# Nanobody design against a Nitrososphaerota DUF2795 domain-containing protein

Target, a DUF2795 domain-containing protein from Nitrososphaerota: MYLDAARMEKFIKKGDLPPVTSSYGIDSLAEVLRDAVFPITKNELVKKHGWKLIDIDLKTRVPASVVLKQLRKESYRSINDVLAELRRRFETQE

Starting nanobody, numbered sequentially along the chain: QVQLVESGGGLVQAGGSLRLSCAASGSISDYVSMGWYRQAPGKQRELVAAILYDGSIKYADSVKGRFTLSRDNAKNTVYLQMNSLKPEDTAVYYCNVKLLRDYWGQGTQVTVSS

Modelled complex:
């Protein structure tokens, strides 16, 4: 997501950093994993991509590792394989 | 799924103290954040205190020095010690856990009488 100077100034004055992706939650994670090469193990996914910041919501940015460490399988065949697990466990209506 | 069990609310006189607790289900040591929000009638829900994934703790300015958030990692439980309570602290207090979304407890009423 592109931020202009006026929006940047608002975030700086609040003491928060601006958003680092164009989406929030799982879609922000998907954005930072777009260059991941599959198949990949969970440990390699965390190692190679866990440092990337994602936007959980408007006010909350965390390293992707905070979410990726929640993964339960040892390996993943595709980005959709990763996202499907996270949606099932954390974005369902239940 | 995250399930939250809150306790500790009630009626207290101004200047008094209450301790809220919230236990989270499952083996969860790596939440994005865990803590407390509150909502008074006619007002928006606001952050009171939260512990973040990096171990830092945030407080609302209105409660600094009076409220203390702590965590028992073995029990996946957070505690909010509320001292020097004021009538303006009257609200429903909600336990909150953040992962990819917010999870909320049912809320517990805190009423501070003058």
């Amino acid at each position: 997501m592109y931020l202009d100077a006026a929006r940047m100034e608002k975030f700086i004055k609040k003491g928060d950093l601006p958003p680092v992706t164009s989406s929030y939650g799982i879609d922000s994670l998907a954005e930072v994993l777009r260059d991941a090469v599959f198949p990949i193990t969970k440990n390699e996914l965390v190692k190679k991509h866990g440092w990337k910041l994602i936007d959980i919501d408007l006010k909350t940015r965390v390293p992707a590792s905070v979410v990726l460490k929640q993964l339960r399988k040892e390996s993943y065949r595709s980005i959709n394989d990763v996202l499907a697990e996270l949606r099932r466990r954390f974005e369902t209506q239940e | 799924q995250v399930q939250l069990v809150e306790s500790g609310g009630g009626l207290v006189q101004a200047g008094g103290s209450l301790r809220l607790s919230c236990a989270a289900s499952g083996s969860i040591s790596d939440y994005v954040s865990m803590g407390w929000y509150r909502q008074a009638p006619g007002k928006q829900r606001e952050l009171v205190a939260a512990i973040l994934y990096d171990g830092s703790i945030k407080y609302a300015d209105s409660v600094k020095g009076r409220f203390t958030l702590s965590r028992d990692n073995a029990k996946n439980t957070v505690y909010l010690q509320m001292n020097s309570l004021k009538p303006e602290d009257t609200a429903v207090y909600y336990c909150n856990v953040k992962l990819l979304r917010d999870y909320w407890g049912q809320g517990t009423q805190v009423t501070v009488s003058s």

All structures and binding effects here are computed predictions, not measurements.

## Mutant 1

With Leu100 to Lys, Asp102 to Gly and Tyr103 to Asp, the nanobody is predicted to be a far poorer binder than the starting design. In that design, binder Leu100 rests against target Gly25, Ile26, Val67 and Phe90, and binder Tyr103 hydrogen-bonds to the Phe90 backbone. The mutant has no reliable bound structure. Placing a charge in this nonpolar patch may outweigh any relief from removing binder Asp102 near the like-charged target Asp57. The starting design remains the template, the best design so far and the base for further mutations.

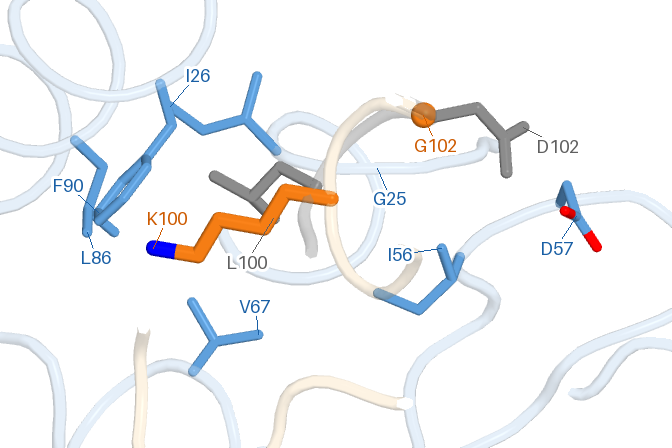
Leu100 to Lys and Asp102 to Gly overlaid on the earlier pose, with old side chains gray, new ones orange, and target residues such as Ile26, Asp57 and Phe90 blue. Here and below, any dashes link polar atoms that lie close in one sampled model; the text counts only contacts that most of the models share.

## Mutant 2

Val32 to Ile and Lys98 to Thr are expected to make the binder much looser than the template. Binder Val32, in CDR1, contacts target Ile56 and Val62, while binder Lys98, in CDR3, lies against target Ile56 and Thr60 and forms a salt bridge with Asp57. The mutant cannot be placed with confidence. Threonine is short and neutral, so loss of the salt bridge is a plausible cause. The template is unchanged.

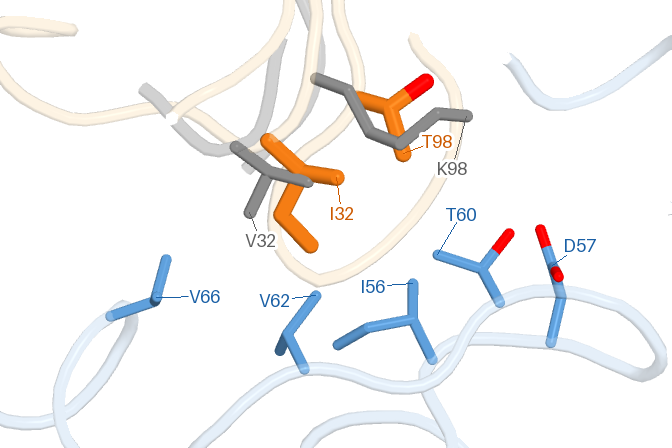
Val32 to Ile and Lys98 to Thr beside target Ile56, Asp57, Thr60 and Val62.

## Mutant 3

If Val32 to Leu, Ser33 to Gly and Lys98 to Thr are introduced into the binder, binding is predicted to weaken sharply. Binder Ser33 has no persistent target contact to lose, and the new complex is uncertain. The threonine shared with mutant 2 again points to the salt bridge with target Asp57, but both mutants also enlarge binder Val32, which could crowd target Ile56 and Val62. None of the mutations is kept.

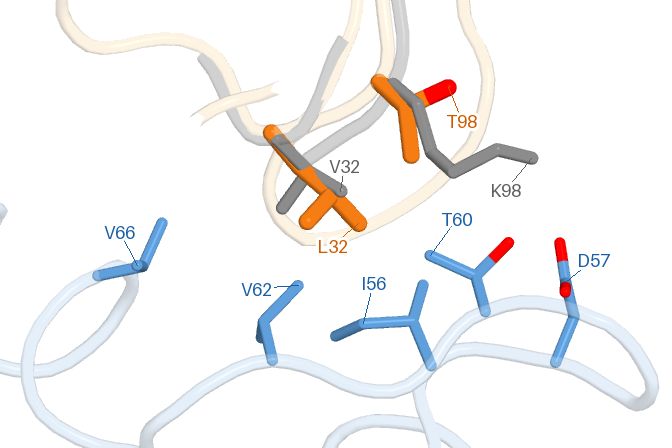
Val32 to Leu and Lys98 to Thr overlaid on the earlier pose, near target Ile56, Asp57 and Val62.

## Mutant 4

Taken together, Asp30 to Gly, Tyr53 to Pro and Leu100 to Tyr appear to strongly disfavor modeled binding. Binder Asp30 only grazes target Val66 and Gln70, whereas binder Tyr53, in CDR2, covers target Val62, Pro63 and Val66. No dependable pose emerges. Proline may strip away that cover, and tyrosine at binder position 100 brings a hydroxyl to a nonpolar site. The template stands.

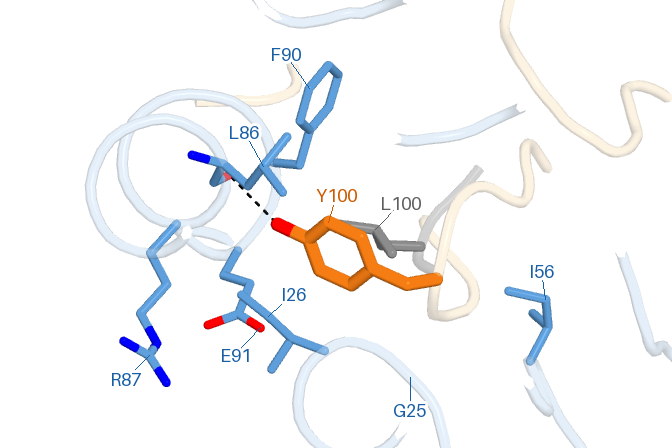
Leu100 to Tyr among target Gly25, Ile26, Leu86 and Phe90.

## Mutant 5

For Lys98 to Arg with Leu100 to His, the computed outcome is a far looser binder than the template. Arginine keeps the charge that pairs with target Asp57 but is bulkier, and histidine is more polar than the leucine facing target Ile26, Val67 and Phe90. Either could spoil the fit, and the mutant's placement is too doubtful to say which. Both are dropped.

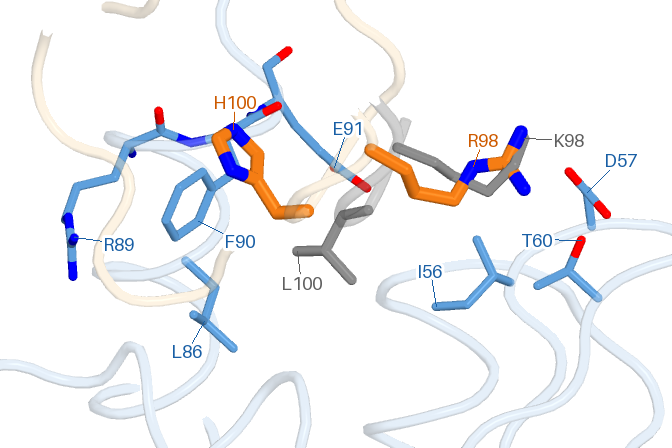
Lys98 to Arg and Leu100 to His overlaid on the earlier pose, near target Asp57, Thr60 and Phe90.

## Mutant 6

Asp30 to Ser and Leu100 to Phe are predicted to be beneficial for binding relative to the template. Where aspartate made only glancing contact, binder Ser30 hydrogen-bonds to the backbone of target Val66, touches target Lys69 and bonds through its own backbone to target Gln70. Binder Phe100 keeps the leucine's partners and also reaches target Leu86, suggesting that the ring fills the nonpolar patch more fully.

Elsewhere, binder Val2 meets target Phe90 and binder Lys98 loses contact with target Ile56. Either mutation could account for the gain, and both enter the template.

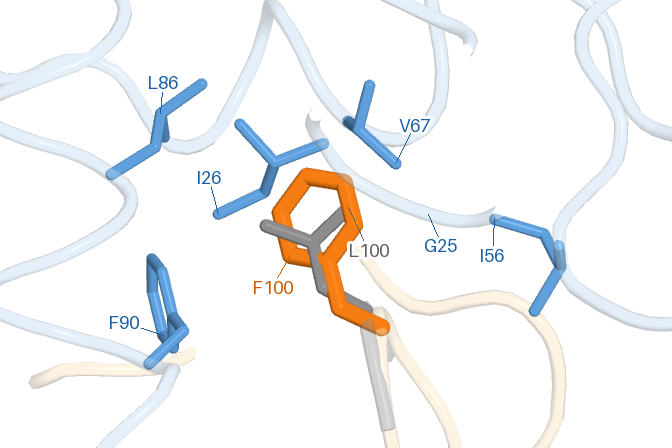
Leu100 to Phe among target Gly25, Ile26, Val67, Leu86 and Phe90.

## Mutant 7

With Ile28 to Ser, Ser29 to His and Asp102 to Gln, the nanobody is predicted to be a better binder than the template. Binder Ile28 only brushes target Gln70, whereas Ser28 hydrogen-bonds to it through the binder backbone. Binder His29 gives up the serine's bonds to target Lys69 and Gln70, and binder position 102 has no lasting contact before or after.

The unmutated binder Ser27 gains hydrogen bonds to the target's Gln70 backbone and Arg89, plus contact with Arg72. CDR1 may therefore be settling into a better position as a whole. This mutant becomes the template.

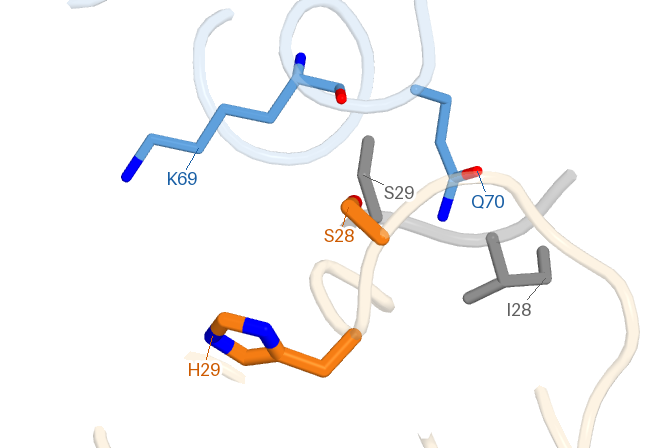
Ile28 to Ser and Ser29 to His near target Lys69 and Gln70, with the old binder overlaid on the new pose.

## Mutant 8

Leu99 to Trp, Phe100 to Tyr and Arg101 to Leu are expected to make the binder much looser. In the template, binder Leu99 nestles against target Val67, Gln70 and Phe90, binder Phe100 fills the nonpolar patch, and binder Arg101 forms a salt bridge with target Glu94. The mutant yields no trustworthy complex. Extra bulk, a buried hydroxyl and the lost charge could all contribute. The template is retained.

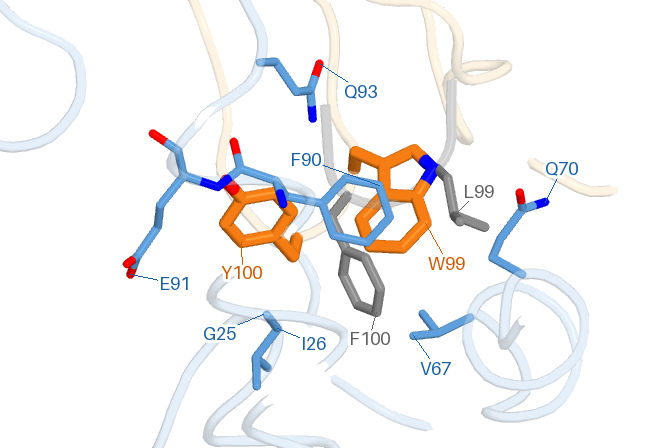
Leu99 to Trp and Phe100 to Tyr beside target Ile26, Val67, Gln70 and Phe90.

## Mutant 9

If Ser27 to His and Leu99 to Lys are introduced, binding is predicted to weaken greatly. The bound arrangement becomes uncertain. Histidine may not fit where binder Ser27 bonds to target Gln70 and Arg89, and lysine brings a charge to a position that faces the nonpolar target Val67 and Phe90. Neither mutation is carried forward.

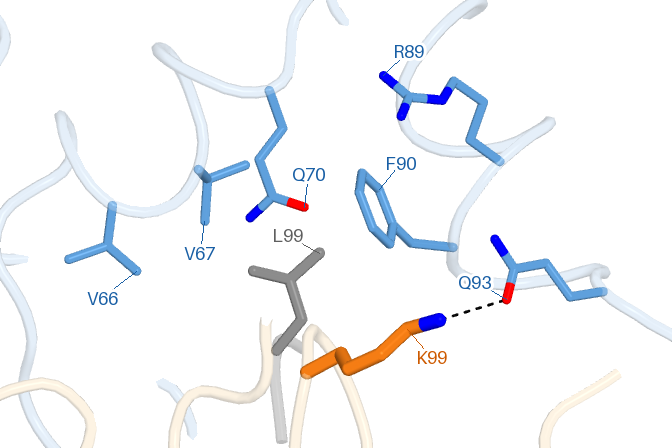
Leu99 to Lys near target Val67, Gln70, Arg89 and Phe90.

## Mutant 10

As a pair, Ser28 to Asn and Leu99 to Ile appear to disfavor modeled binding. Binder Asn28 trades the serine's backbone bond with target Gln70 for packing against that residue and a bond to the target Lys69 backbone. Binder Ile99 keeps target Gln70 and Phe90 but no longer reaches Val67. Binder Ser27 also loses its bonds to the target's Gln70 backbone and Arg89, and its contact with Arg72. These losses plausibly outweigh the gains, and the template stays.

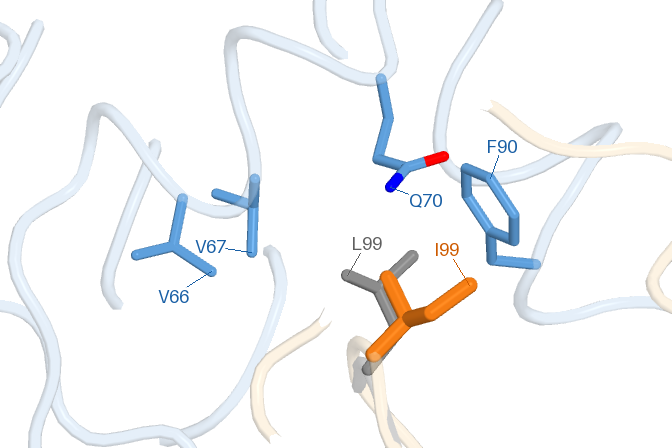
Leu99 to Ile beside target Val66, Val67, Gln70 and Phe90.

## Mutant 11

For Tyr53 to Val, Phe100 to Val and Arg101 to His, the computed outcome is a far looser binder. No pose is well supported. Valine is probably too small to replace either binder ring, Tyr53 over target Val62, Pro63 and Val66 or Phe100 between target Ile26 and Leu86. Histidine, being mostly neutral, is also a poor salt-bridge partner for target Glu94. The template is unchanged.

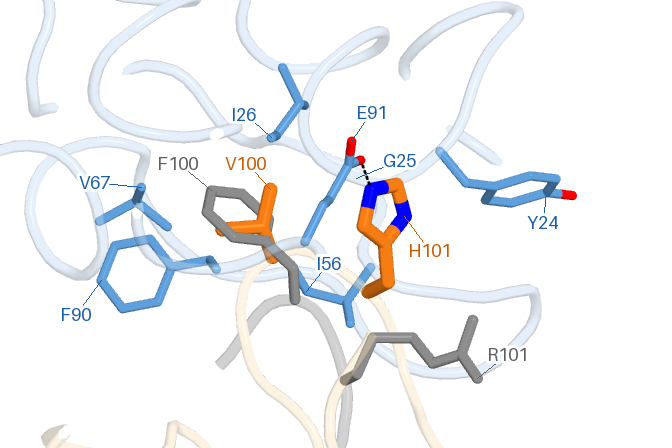
Phe100 to Val and Arg101 to His near target Gly25, Ile26, Val67 and Phe90.

## Mutant 12

Ser27 to Glu, Leu99 to Val and Arg101 to Ser are predicted to be highly detrimental to binding. Binder Glu27 forms salt bridges with target Arg72 and Arg89, but the hydrogen bonds from binder positions 27 and 28 to target Gln70 disappear. Binder Val99 reaches only target Phe90, and binder Ser101 replaces the salt bridge to target Glu94 with a bond to the Phe90 backbone. Binder Lys98 regains target Ile56. The new charge pairs apparently cannot offset the losses, so the mutant is set aside.

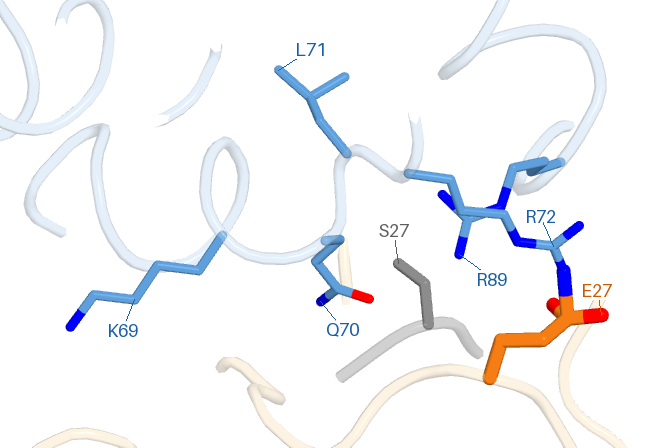
Ser27 to Glu beside target Gln70, Arg72 and Arg89.

## Mutant 13

With Ser30 to Ala, Leu99 to Pro and Phe100 to Leu, the nanobody is predicted to be a far poorer binder. Its position on the target is unresolved. Alanine lacks the hydroxyl with which binder Ser30 can bond to the target Val66 backbone, and proline may distort CDR3. Leucine at binder position 100 supports a defined interface in the starting design, so it seems unlikely to be the sole cause. The template stands.

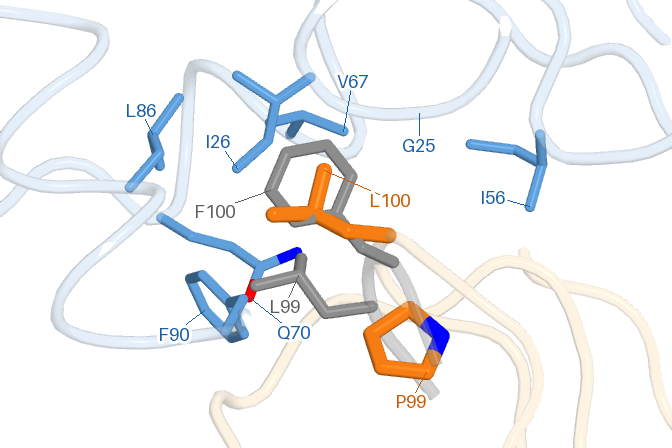
Leu99 to Pro and Phe100 to Leu among target Ile26, Val67, Leu86 and Phe90.

## Mutant 14

Ser28 to Ala, Tyr53 to Trp and Leu99 to Phe are expected to make the binder looser. Binder Trp53 and Phe99 touch the same target residues as their predecessors, so the added bulk finds no new partners. Binder Ala28 leans on target Gln70 and Phe90, and the backbone bond to Gln70 passes to binder His29.

Binder Ser27 shifts from target Arg72 and the Gln70 backbone toward Arg89 and Phe90, while binder Val2 loses target Phe90. This rearrangement may explain the decline. Nothing is carried forward.

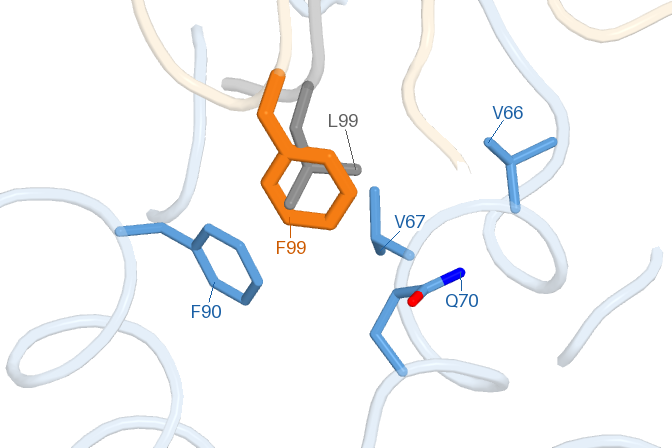
Leu99 to Phe beside target Val66, Val67, Gln70 and Phe90.

## Mutant 15

If Ser30 to Thr and Leu99 to Tyr are introduced, binding is predicted to weaken severely. Binder Tyr99 keeps the leucine's partners and adds hydrogen bonds to target Gln70 and the Val67 backbone. However, binder Thr30 loses target Val66 and Lys69, binder Ser27 loses target Arg72 and the Gln70 backbone, and binder Val2 leaves target Phe90. The larger side chains may push CDR1 out of place. The template is retained.

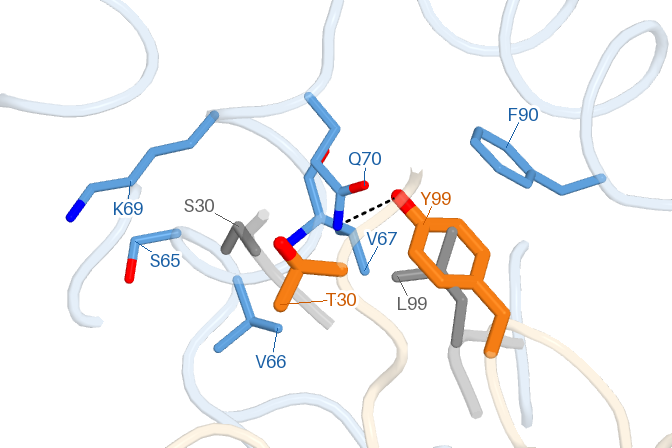
Ser30 to Thr and Leu99 to Tyr near target Val66, Val67, Lys69 and Gln70.

## Mutant 16

Taken together, Ser28 to Asn, Leu99 to Ile and Gln102 to Glu appear to favor modeled binding. Binder Asn28 keeps the backbone bond to target Gln70, adds a side-chain bond and packing there, and bonds to the target Lys69 backbone. Binder Ile99 retains only target Phe90. Binder Gln1 loses its backbone bond with target Arg89, and binder Ser27 loses target Arg72 and the Gln70 backbone.

Only Gln102 to Glu separates this design from mutant 10, so it makes the difference in this background. Neither glutamine nor glutamate there touches the target consistently, so direct contacts do not explain the effect. All three mutations enter the template.

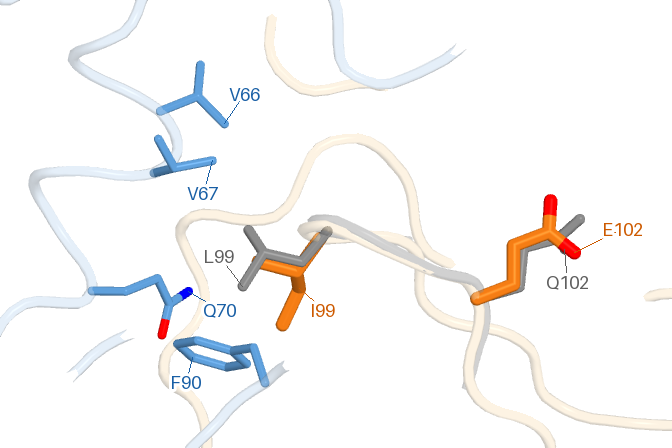
Leu99 to Ile and Gln102 to Glu, with target Val66, Val67, Gln70 and Phe90.

## Mutant 17

For Ser30 to Phe, Tyr53 to Glu and Ile99 to Val, the computed outcome is a far looser binder. No convincing complex forms. Phenylalanine cannot reproduce the serine's bond to the target Val66 backbone, glutamate sets a charge against the nonpolar target Val62 and Pro63, and valine offers less surface to target Phe90. Any of these may contribute. The template stays.

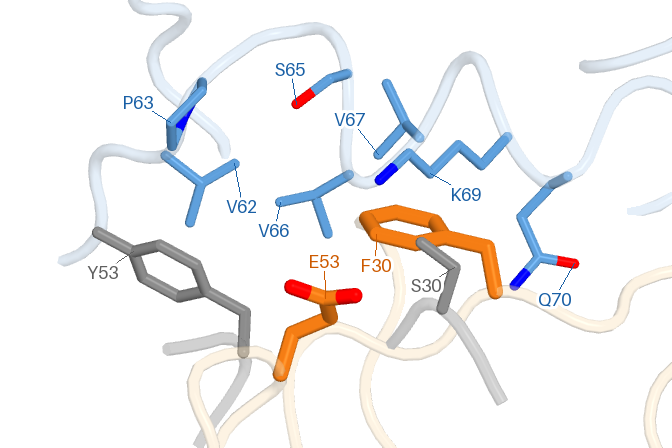
Ser30 to Phe and Tyr53 to Glu overlaid on the earlier pose, near target Val62, Pro63, Val66 and Lys69.

## Mutant 18

Gly26 to Asp, Tyr31 to His and Tyr103 to Gly are predicted to be strongly detrimental to binding. Binder Gly26 only skims target Arg72, Arg89 and Phe90, binder Tyr31 lightly touches target Val66 and Gln70, and binder Tyr103 bonds to the target Phe90 backbone. The mutant cannot be reliably positioned. Such modest contacts hardly explain so large a drop, so altered loop shape may be involved. The mutations are dropped.

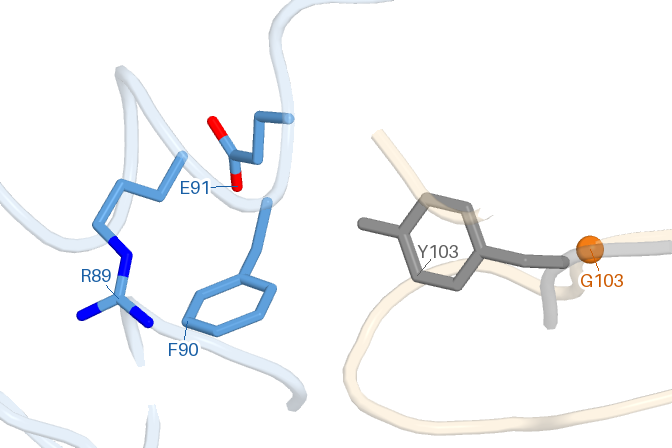
Tyr103 to Gly beside target Arg89, Phe90 and Glu91.

## What the predictions favor

The best design is mutant 16, predicted to bind far better than the starting nanobody, with a confidently modeled interface. It carries Ile28 to Asn, Ser29 to His, Asp30 to Ser, Leu99 to Ile, Leu100 to Phe and Asp102 to Glu.

Final nanobody: QVQLVESGGGLVQAGGSLRLSCAASGSNHSYVSMGWYRQAPGKQRELVAAILYDGSIKYADSVKGRFTLSRDNAKNTVYLQMNSLKPEDTAVYYCNVKIFREYWGQGTQVTVSS

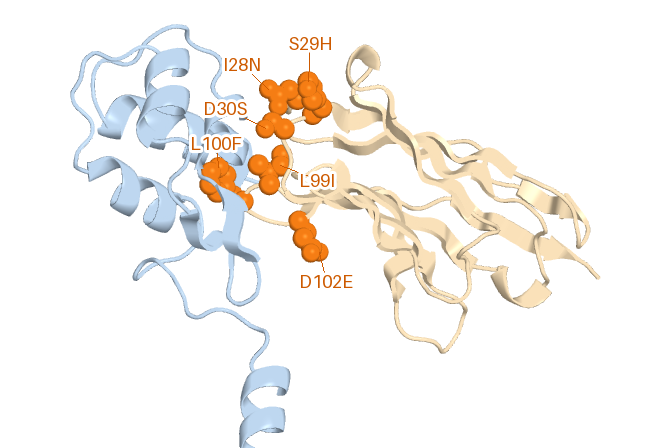
The final complex, with the target pale blue, the binder pale orange and side chains that differ from the start as orange spheres.

The predictions favor a nonpolar center: binder Phe100 against target Gly25, Ile26, Val67, Leu86 and Phe90, with leucine or isoleucine at binder position 99. Binder Val32 and Tyr53 extend this cover across target Ile56, Val62, Pro63 and Val66.

Around the center, they favor compact polar side chains, with binder Asn28 and Ser30 hydrogen-bonding along the target helix at Val66, Lys69 and Gln70. The best design also keeps binder Lys98 paired with target Asp57 and binder Tyr103 bonded to the target Phe90 backbone. Glutamate is preferred to glutamine at binder position 102, apparently indirectly.

The predictions disfavor mutants with polar, charged or small side chains at binder position 100, or with aromatics, lysine, proline or valine at 99. They also disfavor those that enlarge binder Ser30 or replace binder Tyr53 or Lys98. These mutations all occur alongside others, so their individual costs remain inferences. A new salt bridge or hydrogen bond is not expected to help when it costs CDR1 its hold on the target helix.